# Fitting a minibinder to a surface of mixed chemistry

How can a small protein cover exposed hydrophobic side chains while accommodating the acids and bases around them? That is the problem at this site on 2-amino-4-hydroxy-6-hydroxymethyldihydropteridine pyrophosphokinase from Desulfovibrionales. All structures and binding outcomes here are computed, not measured.

The target sequence is: MTQPGITRAFISLGSNLGDLEGNLGQARENLNDLHEARLGPCSPVYFTEPQDVRNQPWFANQVVALDCGPIWTARELLRTLLEIEDRMGRVREQDKGPRIIDLDLLLFGSRQHDSPELTLPHPRLHERAFVLVPLQDIAPDLVFPDGTSLSKALARLSFQVQGRDIFQ

The 87-residue binder starts as: MLSYRERRRRFLRDLVAALRLYRRARRSGDEEALNPREYAEYLAAMLRSYGFRVSEEEVEAARRRLEAEESAAAIIAFFKDIVRRQQ

Here is the predicted structure of the unmutated complex.
Amino acid sequence: MTQPGITRAFISLGSNLGDLEGNLGQARENLNDLHEARLGPCSPVYFTEPQDVRNQPWFANQVVALDCGPIWTARELLRTLLEIEDRMGRVREQDKGPRIIDLDLLLFGSRQHDSPELTLPHPRLHERAFVLVPLQDIAPDLVFPDGTSLSKALARLSFQVQGRDIFQ
Amino acid sequence: MLSYRERRRRFLRDLVAALRLYRRARRSGDEEALNPREYAEYLAAMLRSYGFRVSEEEVEAARRRLEAEESAAAIIAFFKDIVRRQQ
Repeated sequence: MTQPGITRAFISLGSNLGDLEGNLGQARENLNDLHEARLGPCSPVYFTEPQDVRNQPWFANQVVALDCGPIWTARELLRTLLEIEDRMGRVREQDKGPRIIDLDLLLFGSRQHDSPELTLPHPRLHERAFVLVPLQDIAPDLVFPDGTSLSKALARLSFQVQGRDIFQ
Repeated sequence: MLSYRERRRRFLRDLVAALRLYRRARRSGDEEALNPREYAEYLAAMLRSYGFRVSEEEVEAARRRLEAEESAAAIIAFFKDIVRRQQ
């Protein structure tokens, strides 16, 4: 905890269907409206090629901080993120298909979870430039619970950034 | 300088939201959830932040009701009465 009773979470926002910037904006509004939670720093929006299905449109991606009061737990925040996705019209009929909004819980303070329902830190964050690059914009000194620094995690990846476009 | 009515309204709104989160976390066996004593003190702090008073006996009564898993309606009524007496 960086402050008494407050836990900083980091959340990845992604969209590749519809009004991308508008979808990210709506997600940020929903997060900031949560009881006893406050939106913190937000990264710039980046644009990235889909990693699993090459013929999909590019994603708009952003990482945000959310400062959560003591009533929040990691599991409750994850559940709430899923509810926000559902409210925004996410359809889960096609695995890895285009999405109006994707909300991924990356970190909840220094908590570690290892279950099918909740894995923290997010199991693939270390592989994804579209997560680590914007995360560095808002938390350059971040150290993951395993002791790895964000800068070291980035140094392990092969990627290129040209303006706001990320190639991996 | 919020009026009594506005302070009451905001407290009750926040109380309802907090109970929803607390009860969901407790029902799922979430080990990170506040225990009844921690939650009673959390609610007392919330009440005080809106300018209302709450005694140590009232906080203990809240803790006992939470421990007994009384309904959300019962907990809300308990706090409504505390607030009503301070009008």

Every substitution is in the binder. Each variant is built on, and compared with, the best design so far, called the template.

## The first helix and the adjoining loop

Is the variant with leucine 21 to valine and alanine 25 to leucine a stronger or weaker binder than the template? Much weaker, by prediction, with no reliable binding geometry. In the template, Leu21 rests on the target's Ile71, Trp72 and Glu76, while Ala25 grazes Glu76. Valine may fall short, leucine may crowd its neighbors, or both.

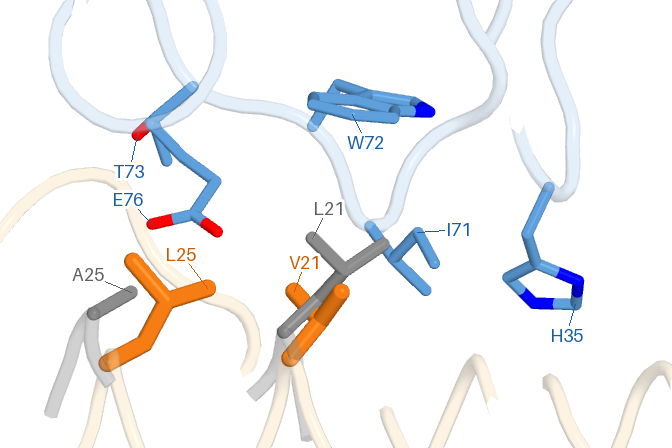
Leucine 21 to valine and alanine 25 to leucine near target Ile71, Trp72 and Glu76, with old side chains gray, new ones orange and target residues blue. Throughout, dashed lines are the polar contacts of just the one model drawn; the text counts only contacts that most of the models share.

Weaker or stronger: the binder with leucine 34 to tyrosine? The prediction is far weaker, and its placement becomes uncertain. Leu34, in the binder's loop, lies against target Ile71. A rigid ring with a hydroxyl probably fits there less well than a compact hydrocarbon.

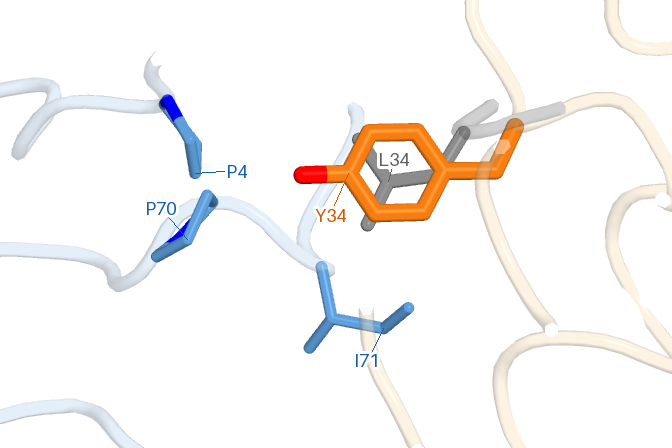
Leucine 34 to tyrosine, with target Pro70 and Ile71.

Do alanine 25 to lysine and leucine 34 to arginine loosen or tighten the grip? They are predicted to loosen it greatly, leaving no dependable pose. Lysine might seem suited to the target's Glu76, but arginine puts a charge where leucine covered Ile71. Their effects cannot be separated.

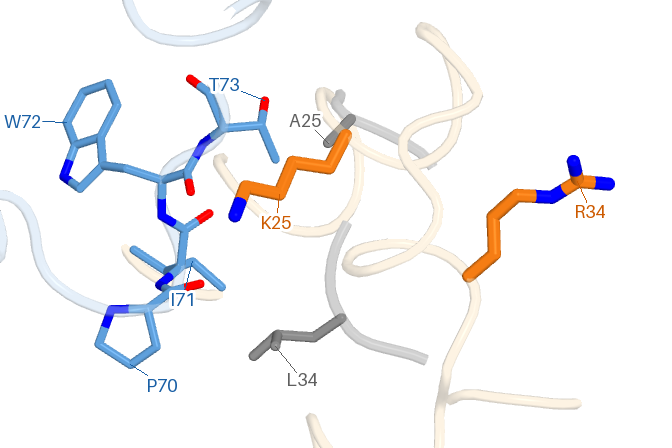
Alanine 25 to lysine and leucine 34 to arginine, laid onto the template's pose near target Pro70, Ile71, Trp72 and Thr73.

What does alanine 18 to glutamine do to binding? It weakens predicted binding. Ala18 only brushes target His35 and Ile71, whereas glutamine hydrogen-bonds to target Glu36. The binder's Tyr42 also bonds to Glu36 but leaves Ile71, which the binder's Tyr22 now touches. The new bonds may not repay this rearranged packing.

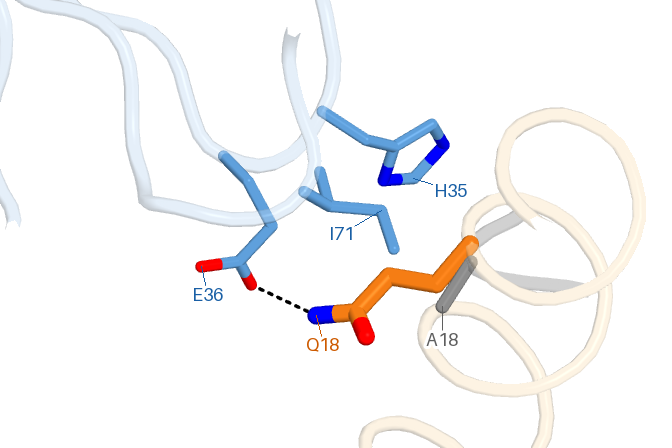
Alanine 18 to glutamine, with target His35, Glu36 and Ile71.

Does the alanine 33 to arginine variant bind more or less strongly than the template? Far less strongly in the model, which cannot place it with confidence. Ala33 makes only glancing contact with target Thr73. Arginine may be too bulky for this loop position, or be repelled by the target's Arg111.

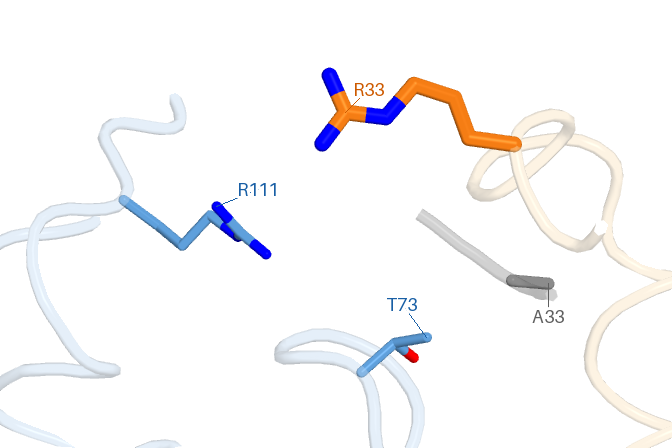
Alanine 33 to arginine, laid onto the template's pose beside target Thr73 and Arg111.

## Charged contacts and their neighbors

Weaker or stronger: the binder with aspartate 14 to arginine? Stronger, as computed, and it becomes the template. Asp14 touches target His35 but sits near the like charge of Glu36; arginine forms a salt bridge with that glutamate instead. Binder Tyr22 gains contact with Ile71, and Tyr42 a hydrogen bond to Glu36. Both also appear with Gln18, so turning repulsion into attraction is the likelier explanation.

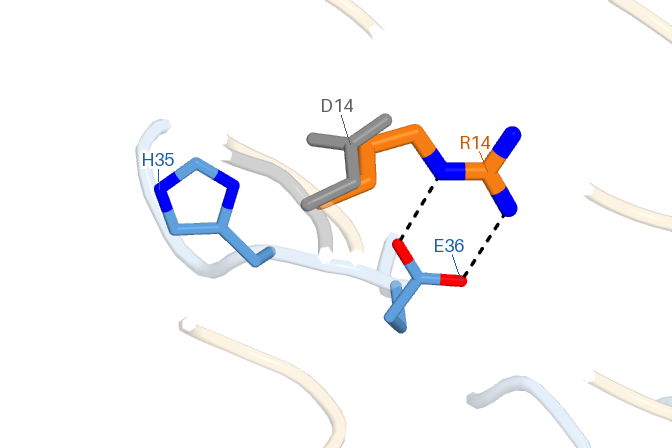
Aspartate 14 to arginine, with target His35 and Glu36.

Would leucine 21 to valine with tyrosine 39 to arginine weaken or strengthen the hold? The pair is expected to weaken it sharply, and no convincing complex emerges. Both original side chains cover target Ile71, and Leu21 also reaches Trp72. Shortening one and charging the other plausibly strips away hydrophobic contact.

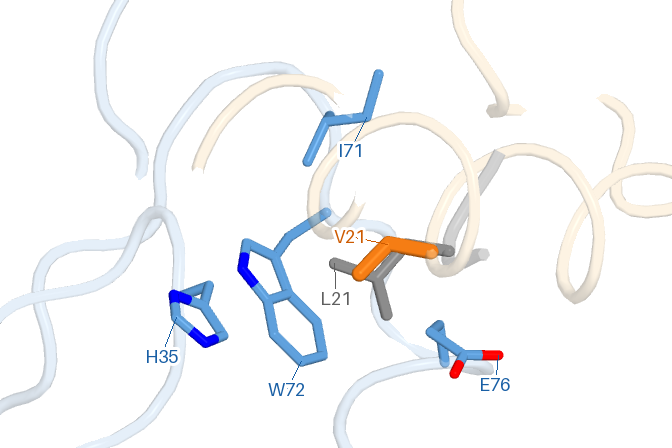
Leucine 21 to valine, with target His35, Ile71, Trp72 and Glu76.

What do arginine 14 to glycine and glutamate 32 to leucine do to binding? Predicted binding drops steeply, with no settled pose. Glycine gives up the bridge to target Glu36 and may destabilize the first helix. Leucine can reproduce neither Glu32's salt bridge to target Arg111 nor its hydrogen bond to His113.

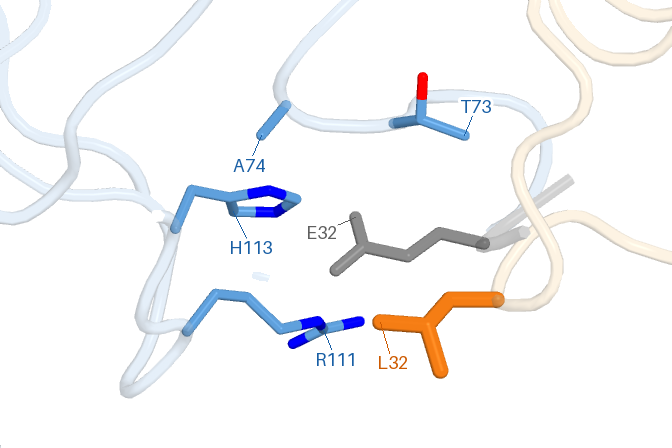
Glutamate 32 to leucine, laid onto the template's pose near target Thr73, Arg111 and His113.

Is the variant with glutamate 32 to isoleucine and tyrosine 42 to lysine stronger or weaker than the template? It is modelled as much weaker, without a trustworthy fit. Position 32 again loses its polar group. Lysine could pair with target Glu36, but lacks the ring that Tyr42, on the second helix, lays over Pro70 and Ile71. Either loss could matter.

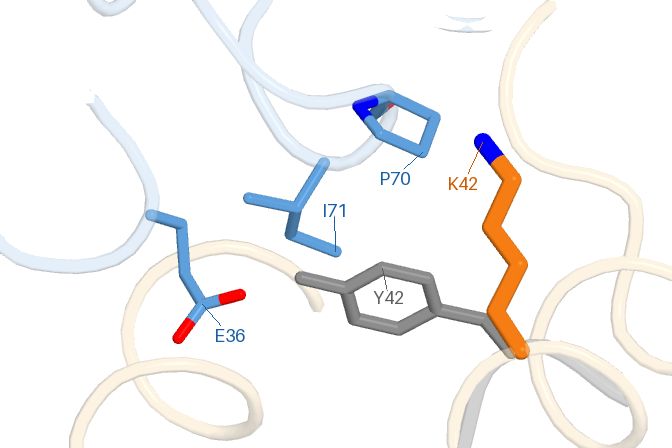
Tyrosine 42 to lysine, laid onto the template's pose near target Glu36, Pro70 and Ile71.

Weaker or stronger: the binder with arginine 24 to methionine and glutamate 32 to aspartate? Weaker, the prediction says. Aspartate keeps the contacts with target Thr73, Arg111 and His113. Methionine still touches target Arg79 and removes a like charge beside it, but forfeits Arg24's salt bridges to Glu76 and Glu83. Binder Ala25 also leaves Glu76. The lost bridges are the likelier cause, though neither substitution is tested alone.

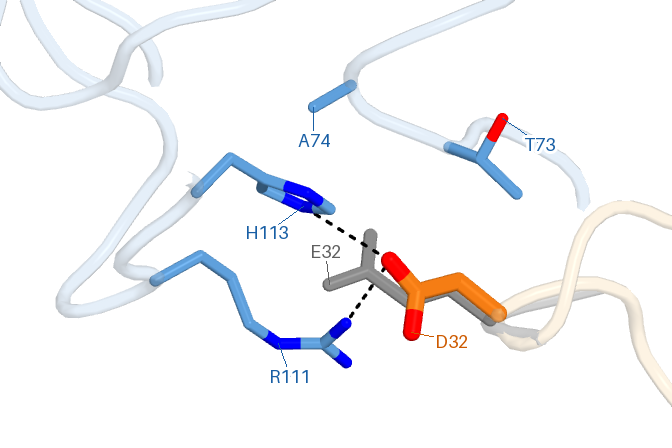
Glutamate 32 to aspartate, with target Thr73, Arg111 and His113.

Do arginine 24 to tyrosine and tyrosine 42 to glutamine slacken or firm up the grip? They slacken it severely in the calculation, and the binder's position is unresolved. Tyrosine cannot form salt bridges with the target's Glu76 and Glu83, and glutamine offers less nonpolar surface to Pro70 and Ile71.

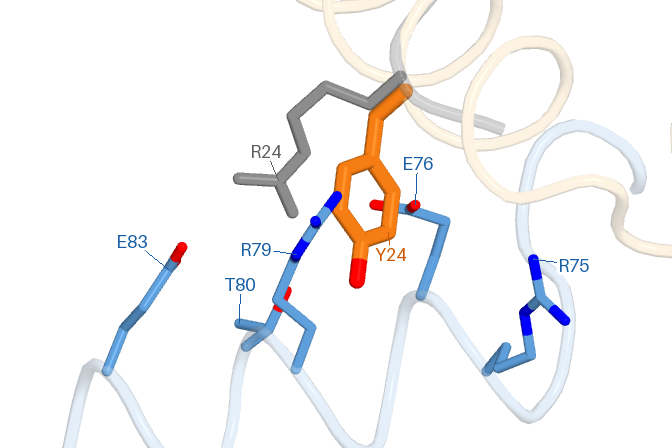
Arginine 24 to tyrosine, laid onto the template's pose near target Glu76, Arg79 and Glu83.

## Packing around the first helix

What do alanine 18 to serine and leucine 43 to valine do to binding? They strengthen predicted binding, and both enter the template. Serine settles against target Ile71, which alanine only skimmed, while binder Tyr22 loses that contact. Neither residue at position 43 touches the target consistently. Serine may fit more snugly, or valine may adjust the binder's own packing.

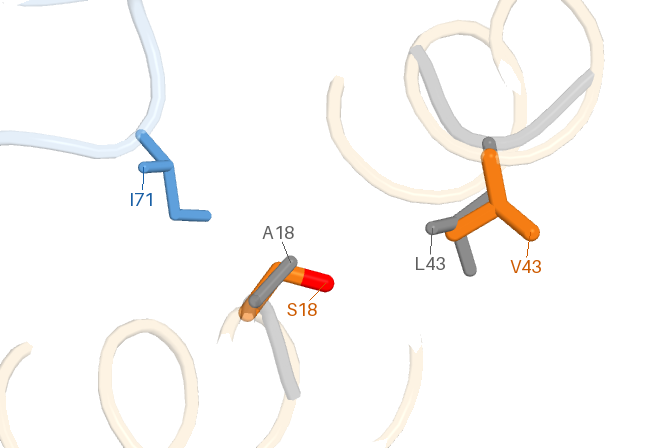
Alanine 18 to serine and leucine 43 to valine, with target Ile71.

Is the variant with serine 18 to aspartate and leucine 34 to arginine a stronger or weaker binder? Much weaker, as predicted. Aspartate keeps contact with target Ile71 and hydrogen-bonds to His35, while arginine trades Ile71 for Pro70, bonding to its backbone. Binder Glu31 gains a salt bridge to target Arg75, but Tyr42 loses its bond to Glu36. Uncovering Ile71 and placing an acid near Glu36 may outweigh the added polar contacts.

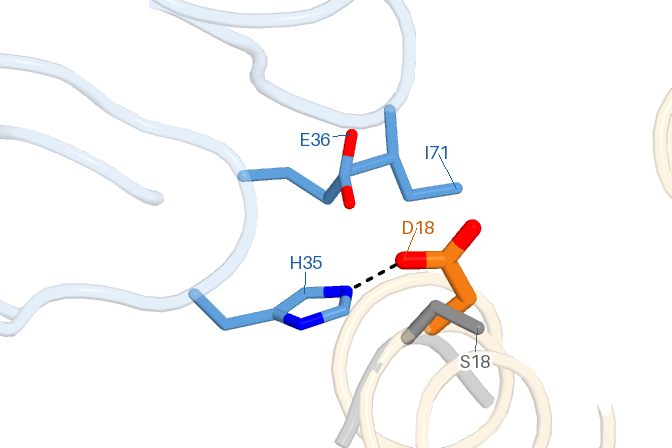
Serine 18 to aspartate, with target His35, Glu36 and Ile71.

Weaker or stronger: the binder with alanine 25 to valine and isoleucine 76 to arginine? Stronger in the model, so both are carried forward. Valine meets target Glu76, as alanine does, and binder Ser18 and Leu21 gain contact with Glu36. The binder's position 76 has no lasting target contact before or after. A subtle reseating is possible, but the contacts do not show which substitution helps.

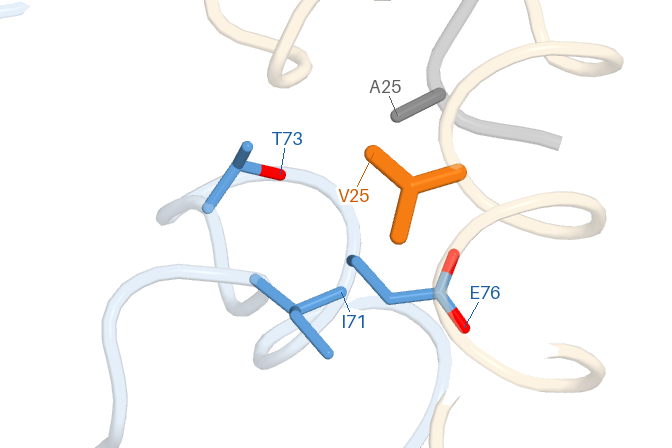
Alanine 25 to valine, with target Ile71, Thr73 and Glu76.

Would arginine 24 to histidine with valine 25 to tyrosine weaken or strengthen the hold? The computed hold is far weaker, with no well-defined arrangement. Histidine is shorter than arginine and mostly uncharged, a poor stand-in for bridging target Glu76 and Glu83. Tyrosine may overfill the space where valine meets Glu76.

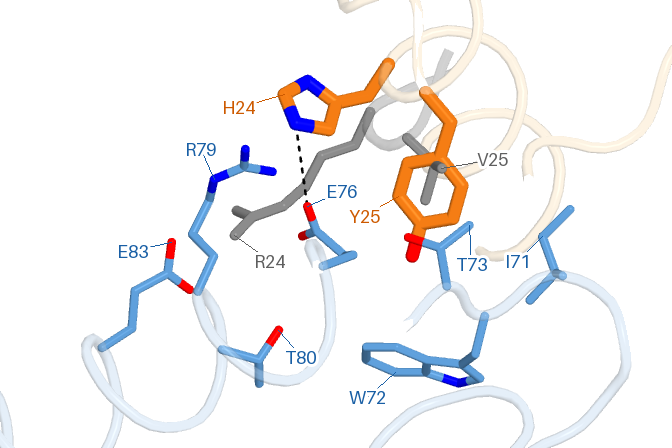
Arginine 24 to histidine and valine 25 to tyrosine, with target Thr73, Glu76, Arg79 and Glu83.

## What the target asks of a binder

The best design combines aspartate 14 to arginine, alanine 18 to serine, alanine 25 to valine, leucine 43 to valine and isoleucine 76 to arginine. It is predicted to bind much more strongly than the starting design, through a confidently modelled interface.

Its sequence is: MLSYRERRRRFLRRLVASLRLYRRVRRSGDEEALNPREYAEYVAAMLRSYGFRVSEEEVEAARRRLEAEESAAAIRAFFKDIVRRQQ

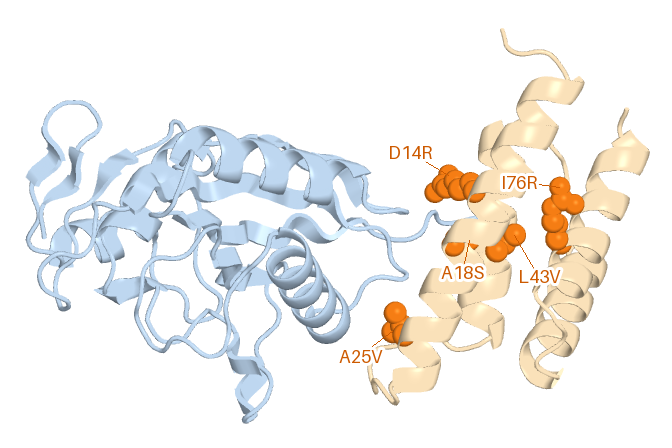
The final complex, with the target pale blue, the binder pale orange and side chains that differ from the start as orange spheres.

The predictions favor covering the target's Ile71 and its neighbors with the binder's Leu21, Leu34, Tyr39 and Tyr42. Around that patch, they favor arginine at binder position 14, facing Glu36, and at 24, facing Glu76 and Glu83. In the binder's loop, Asp30 hydrogen-bonds to target Thr73. An acid also appears preferable at position 32, although its links to target Arg111 and His113 are absent from the final model.

Small side chains seem to suit binder positions 18, 25 and 33. The predictions argue against bulk there, against acids near target Glu36, and against trading hydrophobic cover of Ile71 for charge. Much of this rests on paired substitutions, so individual preferences remain inferences.